The target is nucleoside 2-deoxyribosyltransferase.

Target sequence: MKIFKIYVCSPYSVFKDDKKKAREVAIKALAEANEYFNGDEKYELFSPVLNNSAYRNLSYPEVMAICLKQLDSCGAIFVPSEKTCDPDITQNSKGILMEMNHALINGYAIYDPGALFGAIEI

Starting minibinder: SLSERDKNGIRGFIKFVYLVLKNHIGELNEDQREFLEKVKEITKKAQKEDIEDLAEEFKDLYEEYKGKAEQNLYISLAVNSLRKIVKILEQ

Modelled complex:
């Protein structure tokens, strides 16, 4: 069975001094992605916030470079909706904007159930 | 022809591009603010006109700015979003 790896982004830097909040939001983002994919085991969900929290001595650009390489290994990005956190926080997260731009450059699949990056308005 | 989902996706993408550029206007130079104004105009048209009638305008805007994507994050995001819009329109 082919496994599809999904990079589940979530806001981090906006929570500055509250790393517990950033982790809580990342866990909620994983839960939302799991529900979106119906718990289907062919999808392997990856949280950069939870996975990369141990890089305590790296600069922001160095951590982001690691995250983008991890996105390359997934080839798909999931952007959590208002179910996970305030859309304004997600839409204005510099890290998420960088991840989304990288996905656009490389033509990776984009799952945006809340339409945060393609809001529909007629 | 395009599905309604693809048309609505394009309307959303270009509106998001406009808002990102507008919200970060203080980080844009004069040429980049000119780009913002062009994005603003095509965003307004996209909300009122048939998306397929705007295909040449999206393509022309992308072609004009595609070489400027590496100037900063917001311009890069805008140009790469336009690239995706053009690819959808050409399918």
């Amino acid at each position: 069975m082919k496994i599809f790896k999904i990079y589940v982004c979530s806001p981090y830097s906006v929570f500055k001094d509250d790393k517990k909040k950033a982790r809580e939001v990342a866990i909620k983002a994983l839960a939302e992605a799991n529900e979106y994919f119906n718990g289907d085991e062919k999808y392997e969900l990856f949280s950069p916030v939870l996975n990369n929290s141990a890089y305590r001595n790296l600069s922001y650009p160095e951590v982001m470079a690691i995250c983008l390489k991890q996105l390359d290994s997934c080839g798909a990005i999931f952007v959590p909706s208002e179910k996970t956190c305030d859309p304004d926080i997600t839409q204005n997260s510099k890290g998420i904007l960088m991840e989304m731009n990288h996905a656009l450059i490389n033509g990776y699949a984009i799952y945006d159930p809340g339409a945060l990056f393609g809001a529909i308005e007629i | 022809s395009l599905s309604e989902r693809d048309k609505n996706g394009i309307r959303g993408f270009i509106k998001f591009v406009y808002l990102v550029l507008k919200n970060h206007i203080g980080e844009l130079n004069e040429d980049q603010r000119e780009f913002l104004e062009k994005v603003k105009e095509i965003t307004k048209k996209a909300q009122k006109e048939d998306i397929e009638d705007l295909a040449e305008e999206f393509k022309d805007l992308y072609e004009e700015y595609k070489g400027k994507a590496e100037q900063n994050l917001y311009i890069s995001l805008a140009v790469n979003s336009l690239r995706k819009i053009v690819k959808i329109l050409e399918q």

All structures and effects described here are computed predictions, plausible but untested by experiment.

## Step 1: H24L

H24L, in the binder's helix 1, is predicted to reduce affinity greatly. H24 only grazes target N92, yet with leucine the binder has no reliable placement. A polar side chain may suit this edge, though so slight a contact hardly explains the loss.

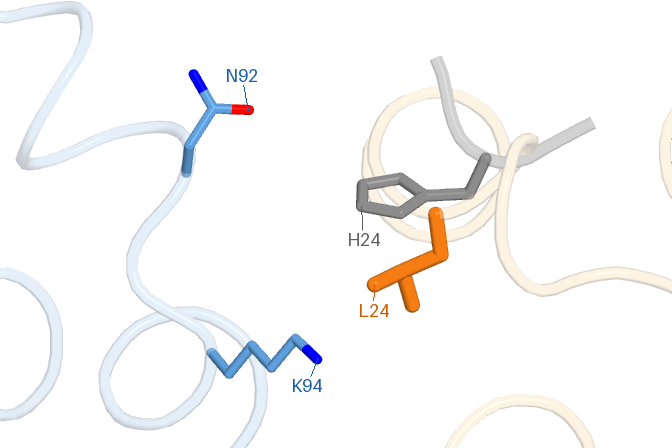
H24L beside target N92 and K94, with the old side chain gray, the new one orange and target residues blue. In every panel, a dashed line is a polar contact in that particular model; the text goes by what most predictions agree on, which may be fewer bonds.

## Step 2: N8K

Against the baseline, still the starting design, N8K leaves the modelled hold about as firm. Neither side chain at this helix 1 position keeps contact with the target. Binder F13 gains packing on target I120 without evident benefit, and the mutation is dropped.

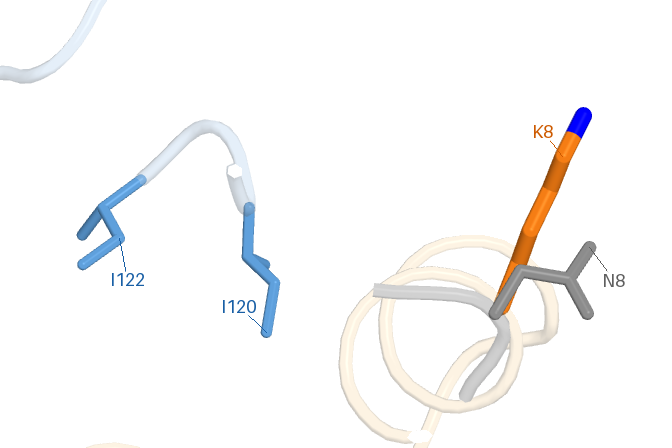
N8K with target I120 and I122.

## Step 3: F16W

With F16W, predicted binding goes up. F16, in helix 1, rests against target L97 and F117. Tryptophan keeps these hydrophobic partners and also reaches target Q91, suggesting that its larger ring covers the site more fully. This variant becomes the baseline.

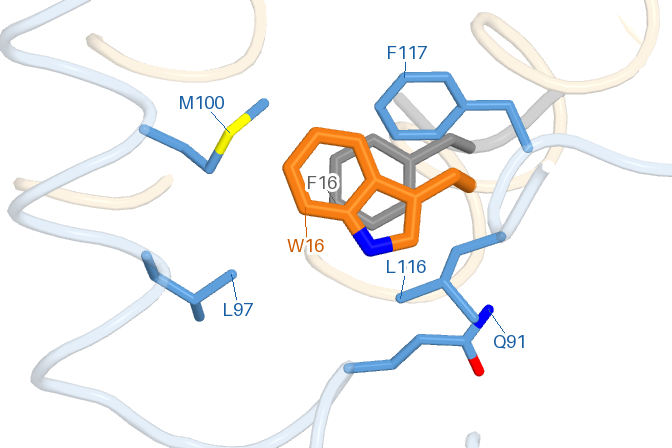
F16W among target Q91, L97, M100, L116 and F117.

## Step 4: I25K

Computed engagement of the target is essentially unchanged by I25K. This loop position makes no lasting target contact before or after. Elsewhere, binder L73 gains target N101, while binder F13 and L77 lose target F117 and M100, respectively. The baseline stands.

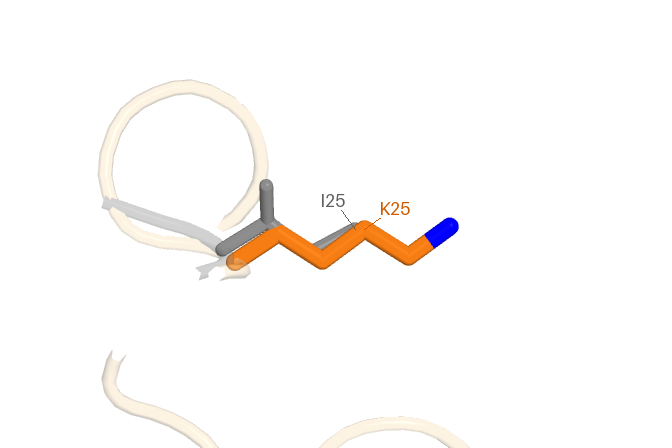
I25K, with no target residue near enough to draw.

## Step 5: L77S and S81E

In silico, L77S with S81E, both in helix 4, should lower affinity sharply. L77 lies against target L97, M100 and N101, and its backbone hydrogen-bonds to N101, while S81 skims target L104. The variant finds no dependable pose. Lost hydrophobic bulk is a plausible cause, although the new charge may contribute.

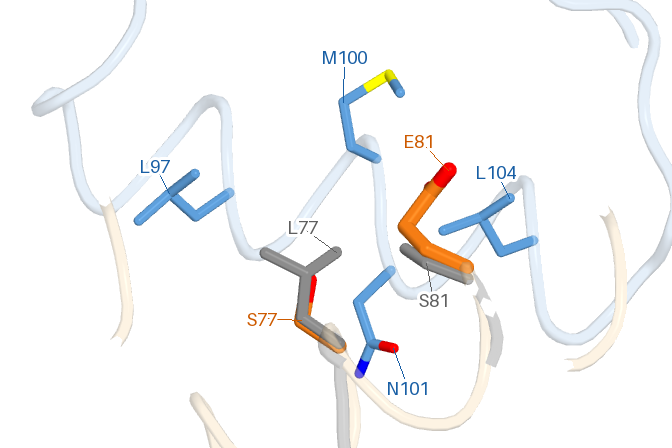
L77S and S81E, overlaid on the earlier pose, with target L97, M100, N101 and L104.

## Step 6: N8V and K15I

N8V with K15I likely gives a much looser binder than the baseline. Neither original helix 1 residue has a steady target partner, so the contacts do not explain why the variant cannot be placed with confidence. The tolerance of N8K casts suspicion on K15I, but valine need not behave like lysine.

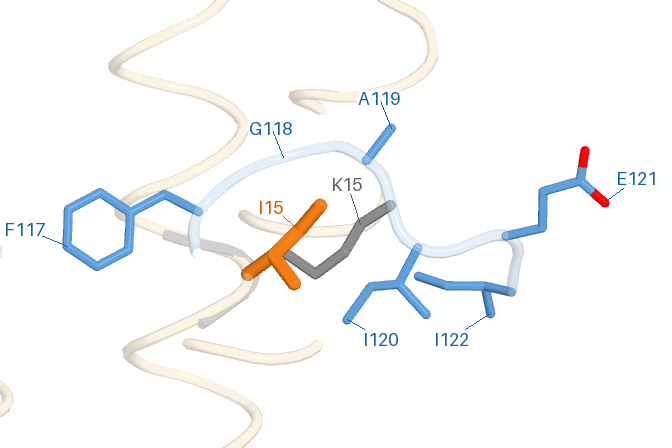
K15I, overlaid on the earlier pose, beside target F117 through I122.

## Step 7: G12D and L77M

G12D with L77M is a strongly affinity-reducing change in the model. Position 12, in helix 1, just brushes target G118 either way. M77 keeps target L97 and N101 but loses M100 and the backbone hydrogen bond to N101. Binder W16 and Y74 also lose target Q91 and L97, respectively. Either flexible methionine fitting poorly or an acid near the target backbone could be responsible.

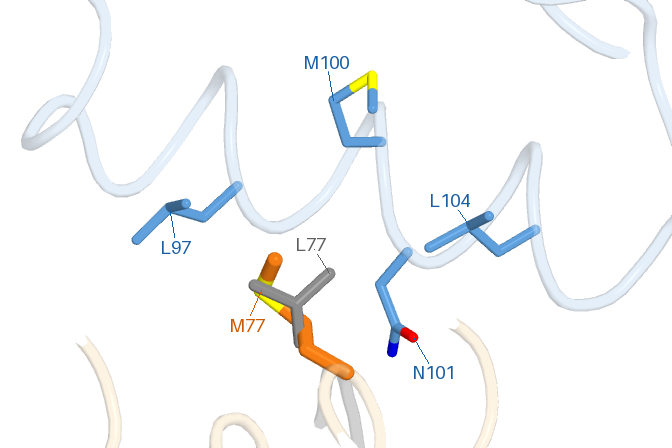
L77M with target L97, M100, N101 and L104.

## Step 8: L73V and L77K

Judged against the baseline, the predicted hold of L73V with L77K is far looser. L73 normally nestles against target K94, L97 and M98, a helical turn from binder L77. The variant has no convincing bound position, perhaps because it both shortens a hydrophobic side chain and brings charge to a largely nonpolar patch.

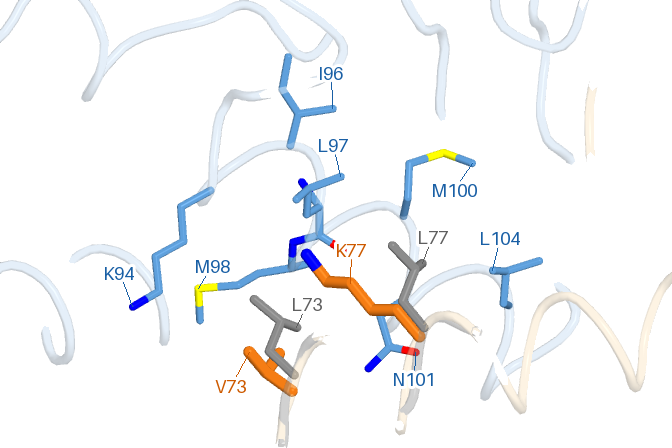
L73V and L77K, overlaid on the earlier pose, with target residues including K94, L97, M98 and N101.

## Step 9: L19G and N29T

For L19G with N29T, computed binding rises. Neither position 19 in helix 1 nor position 29 in a loop holds the target, before or after, and binder W16 even loses its packing on target Q91. The contacts leave this gain unexplained. Both mutations join the baseline.

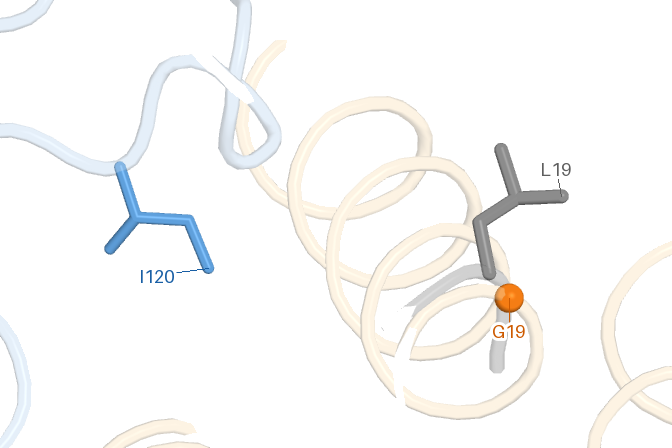
L19G with target I120.

## Step 10: W16I and L73V

Modelled engagement wanes steeply with W16I and L73V. In the baseline, W16 covers target L97 and F117, and L73 meets target K94, L97, M98 and N101. No trustworthy pose remains. The smaller, beta-branched replacements may lack reach or suit their helices less well, and their effects cannot be separated.

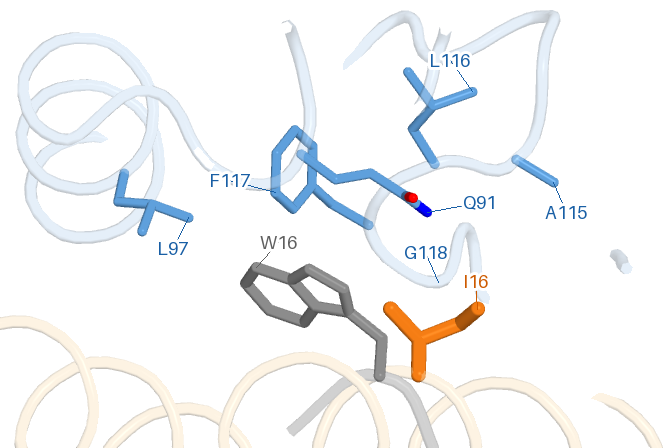
W16I with target residues including Q91, L97 and F117.

## Step 11: F13L and K44R

In silico, F13L with K44R should raise affinity. F13, in helix 1, touches target L104, F117 and I120, whereas L13 sits against F117 and G118. Binder W16 now packs against target Q91 and M100 and hydrogen-bonds to the Q91 backbone. The smaller leucine may let the tryptophan settle, though K44R, without target contact in helix 2, is not tested apart. Both are carried forward.

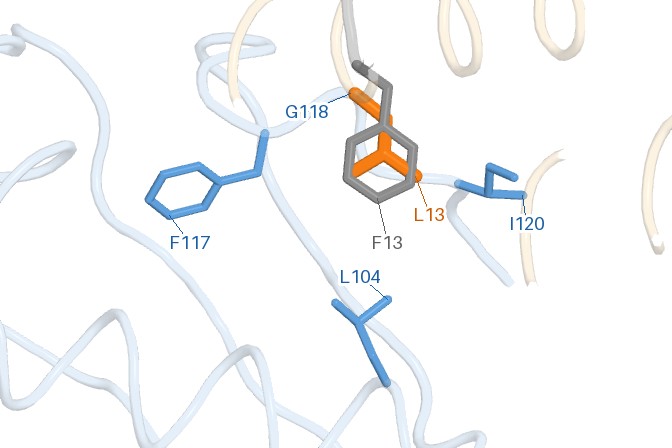
F13L with target L104, F117, G118 and I120.

## Step 12: S81T and K84Y

S81T with K84Y, in helix 4, is expected to bind on par with the baseline. T81 still only grazes target L104, while Y84 keeps L104 and adds target I110. The pose shifts, gaining a hydrogen bond from binder R5 to target Y36 but losing those from binder W16 and N23 to target Q91 and N92. Gains and losses seem to cancel, and neither mutation is kept.

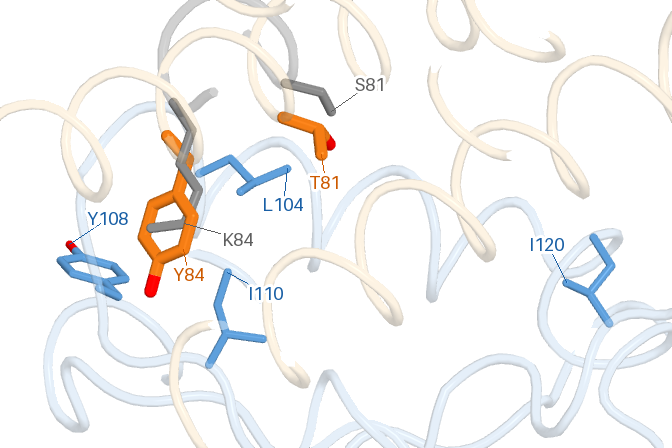
K84Y and S81T with target L104, Y108, I110 and I120.

## Step 13: G12I

G12I is predicted to be affinity-reducing. Glycine lightly touches target L116, F117 and G118. Isoleucine packs against target A115 and G118, but binder W16 loses target M100. Bulk here may prevent helix 1 from seating closely against the target loop.

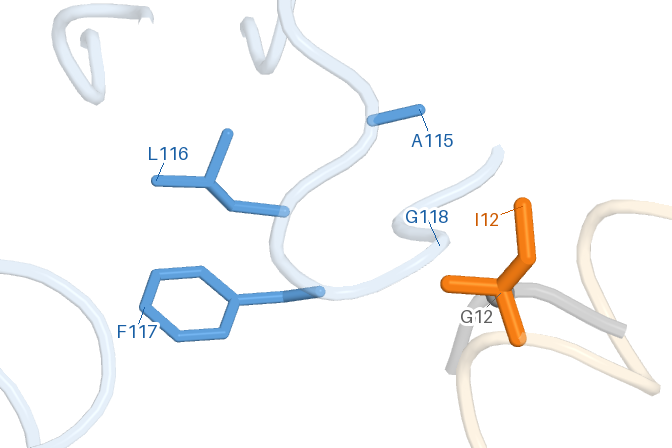
G12I with target A115, L116, F117 and G118.

## Step 14: G12A and L77F

With G12A and L77F, the computed hold is much looser than the baseline's. A12 reaches target A115, and F77 adds target M100 and L104 to leucine's partners, L97 and N101. Binder W16, however, loses target L97. The added bulk may disturb the fit even as it creates contacts.

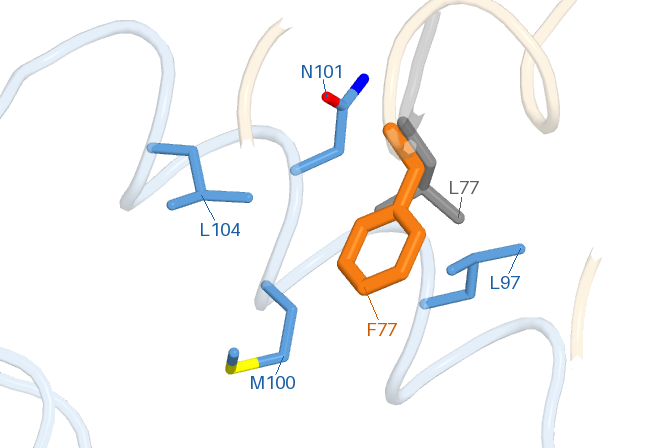
L77F with target L97, M100, N101 and L104.

## Step 15: L73F and N80Q

Predicted binding goes down with L73F and N80Q, both in helix 4. F73 retains leucine's partners, but Q80 trades a hydrogen bond to target N101 for packing on target L104 and I105. The pose moves, and binder W16 parts from target Q91. The larger ring, the longer amide or both may be at fault.

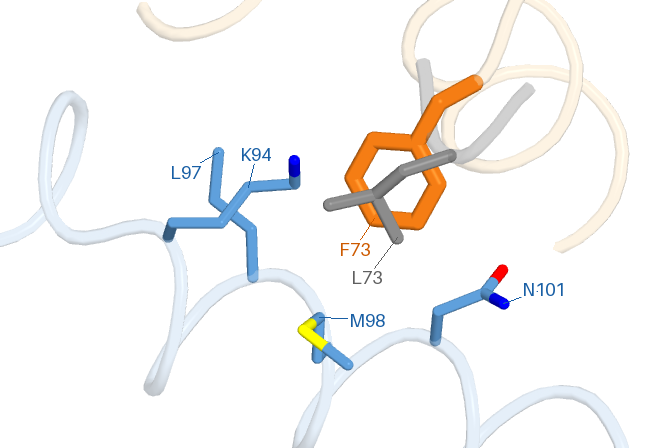
L73F with target K94, L97, M98 and N101.

## Step 16: T43Y and N80E

Modelled engagement falls markedly with T43Y and N80E. Position 43, in helix 2, stays clear of the interface. E80, like Q80, lies against target L104 and I105 instead of hydrogen-bonding to N101, and binder W16 again loses its bond to target Q91. The repetition suggests that asparagine's short amide suits this spot, though neither step isolates it.

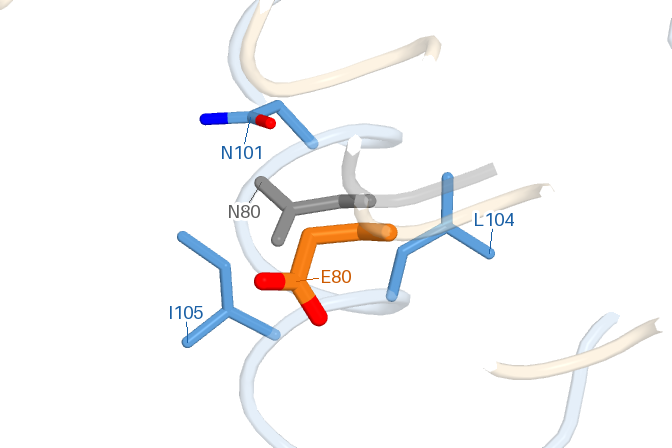
N80E with target N101, L104 and I105.

## Step 17: W16F and E57D

In silico, W16F with E57D should lower affinity. Position 57, in helix 3, has no steady target partner. F16 keeps target Q91, L97 and F117 but loses M100 and, lacking the indole NH, the hydrogen bond to the Q91 backbone. Binder V20 and N23 also release target L97 and N92. Together with step 3, this points to the loss of tryptophan. The baseline is retained.

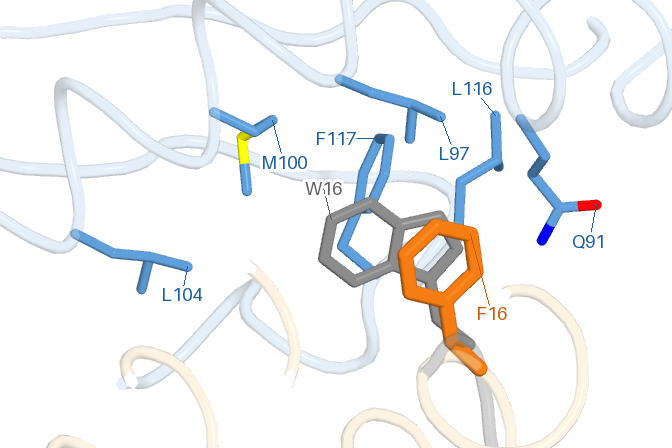
W16F with target residues including Q91, L97, M100 and F117.

## The design and its interface

The best design comes from step 11. It carries F13L, F16W, L19G, N29T and K44R, has a confidently modelled interface, and is predicted to bind far better than the start.

Final sequence: SLSERDKNGIRGLIKWVYGVLKNHIGELTEDQREFLEKVKEITRKAQKEDIEDLAEEFKDLYEEYKGKAEQNLYISLAVNSLRKIVKILEQ

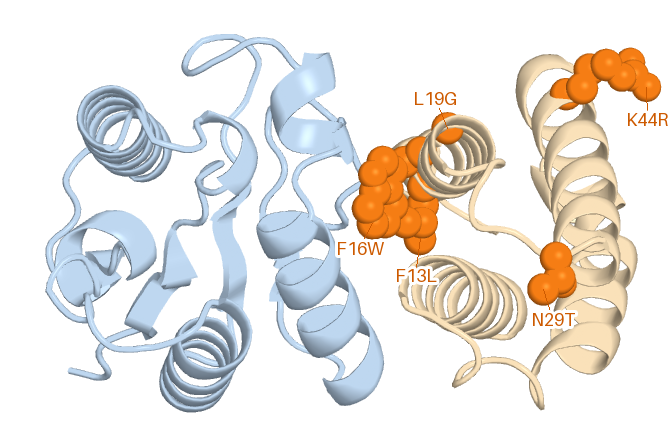
The final complex, with the target pale blue, the binder pale orange and side chains that differ from the start as orange spheres.

The predictions favor a binder whose helices 1 and 4 meet around target L97. On helix 1, the clearest preference is tryptophan at 16, which spans target L97, M100 and F117 and hydrogen-bonds to the Q91 backbone. Binder L13 and V20 extend the hydrophobic surface, N23 bonds to target N92, and position 12 fares best as glycine.

On helix 4, they favor leucines at 73 and 77, with short polar residues, S76 and N80, bonding to target N101. Binder R83 bonds to the backbone of target L104 and I105, while binder K84 and I88 pack against target L104 and I120.

The predictions disfavor bulk at binder position 12, smaller residues at 16 and leucine at 24. On the evidence of paired mutations only, they also argue against replacing L73 or L77 or lengthening N80, even when a larger side chain touches more of the target.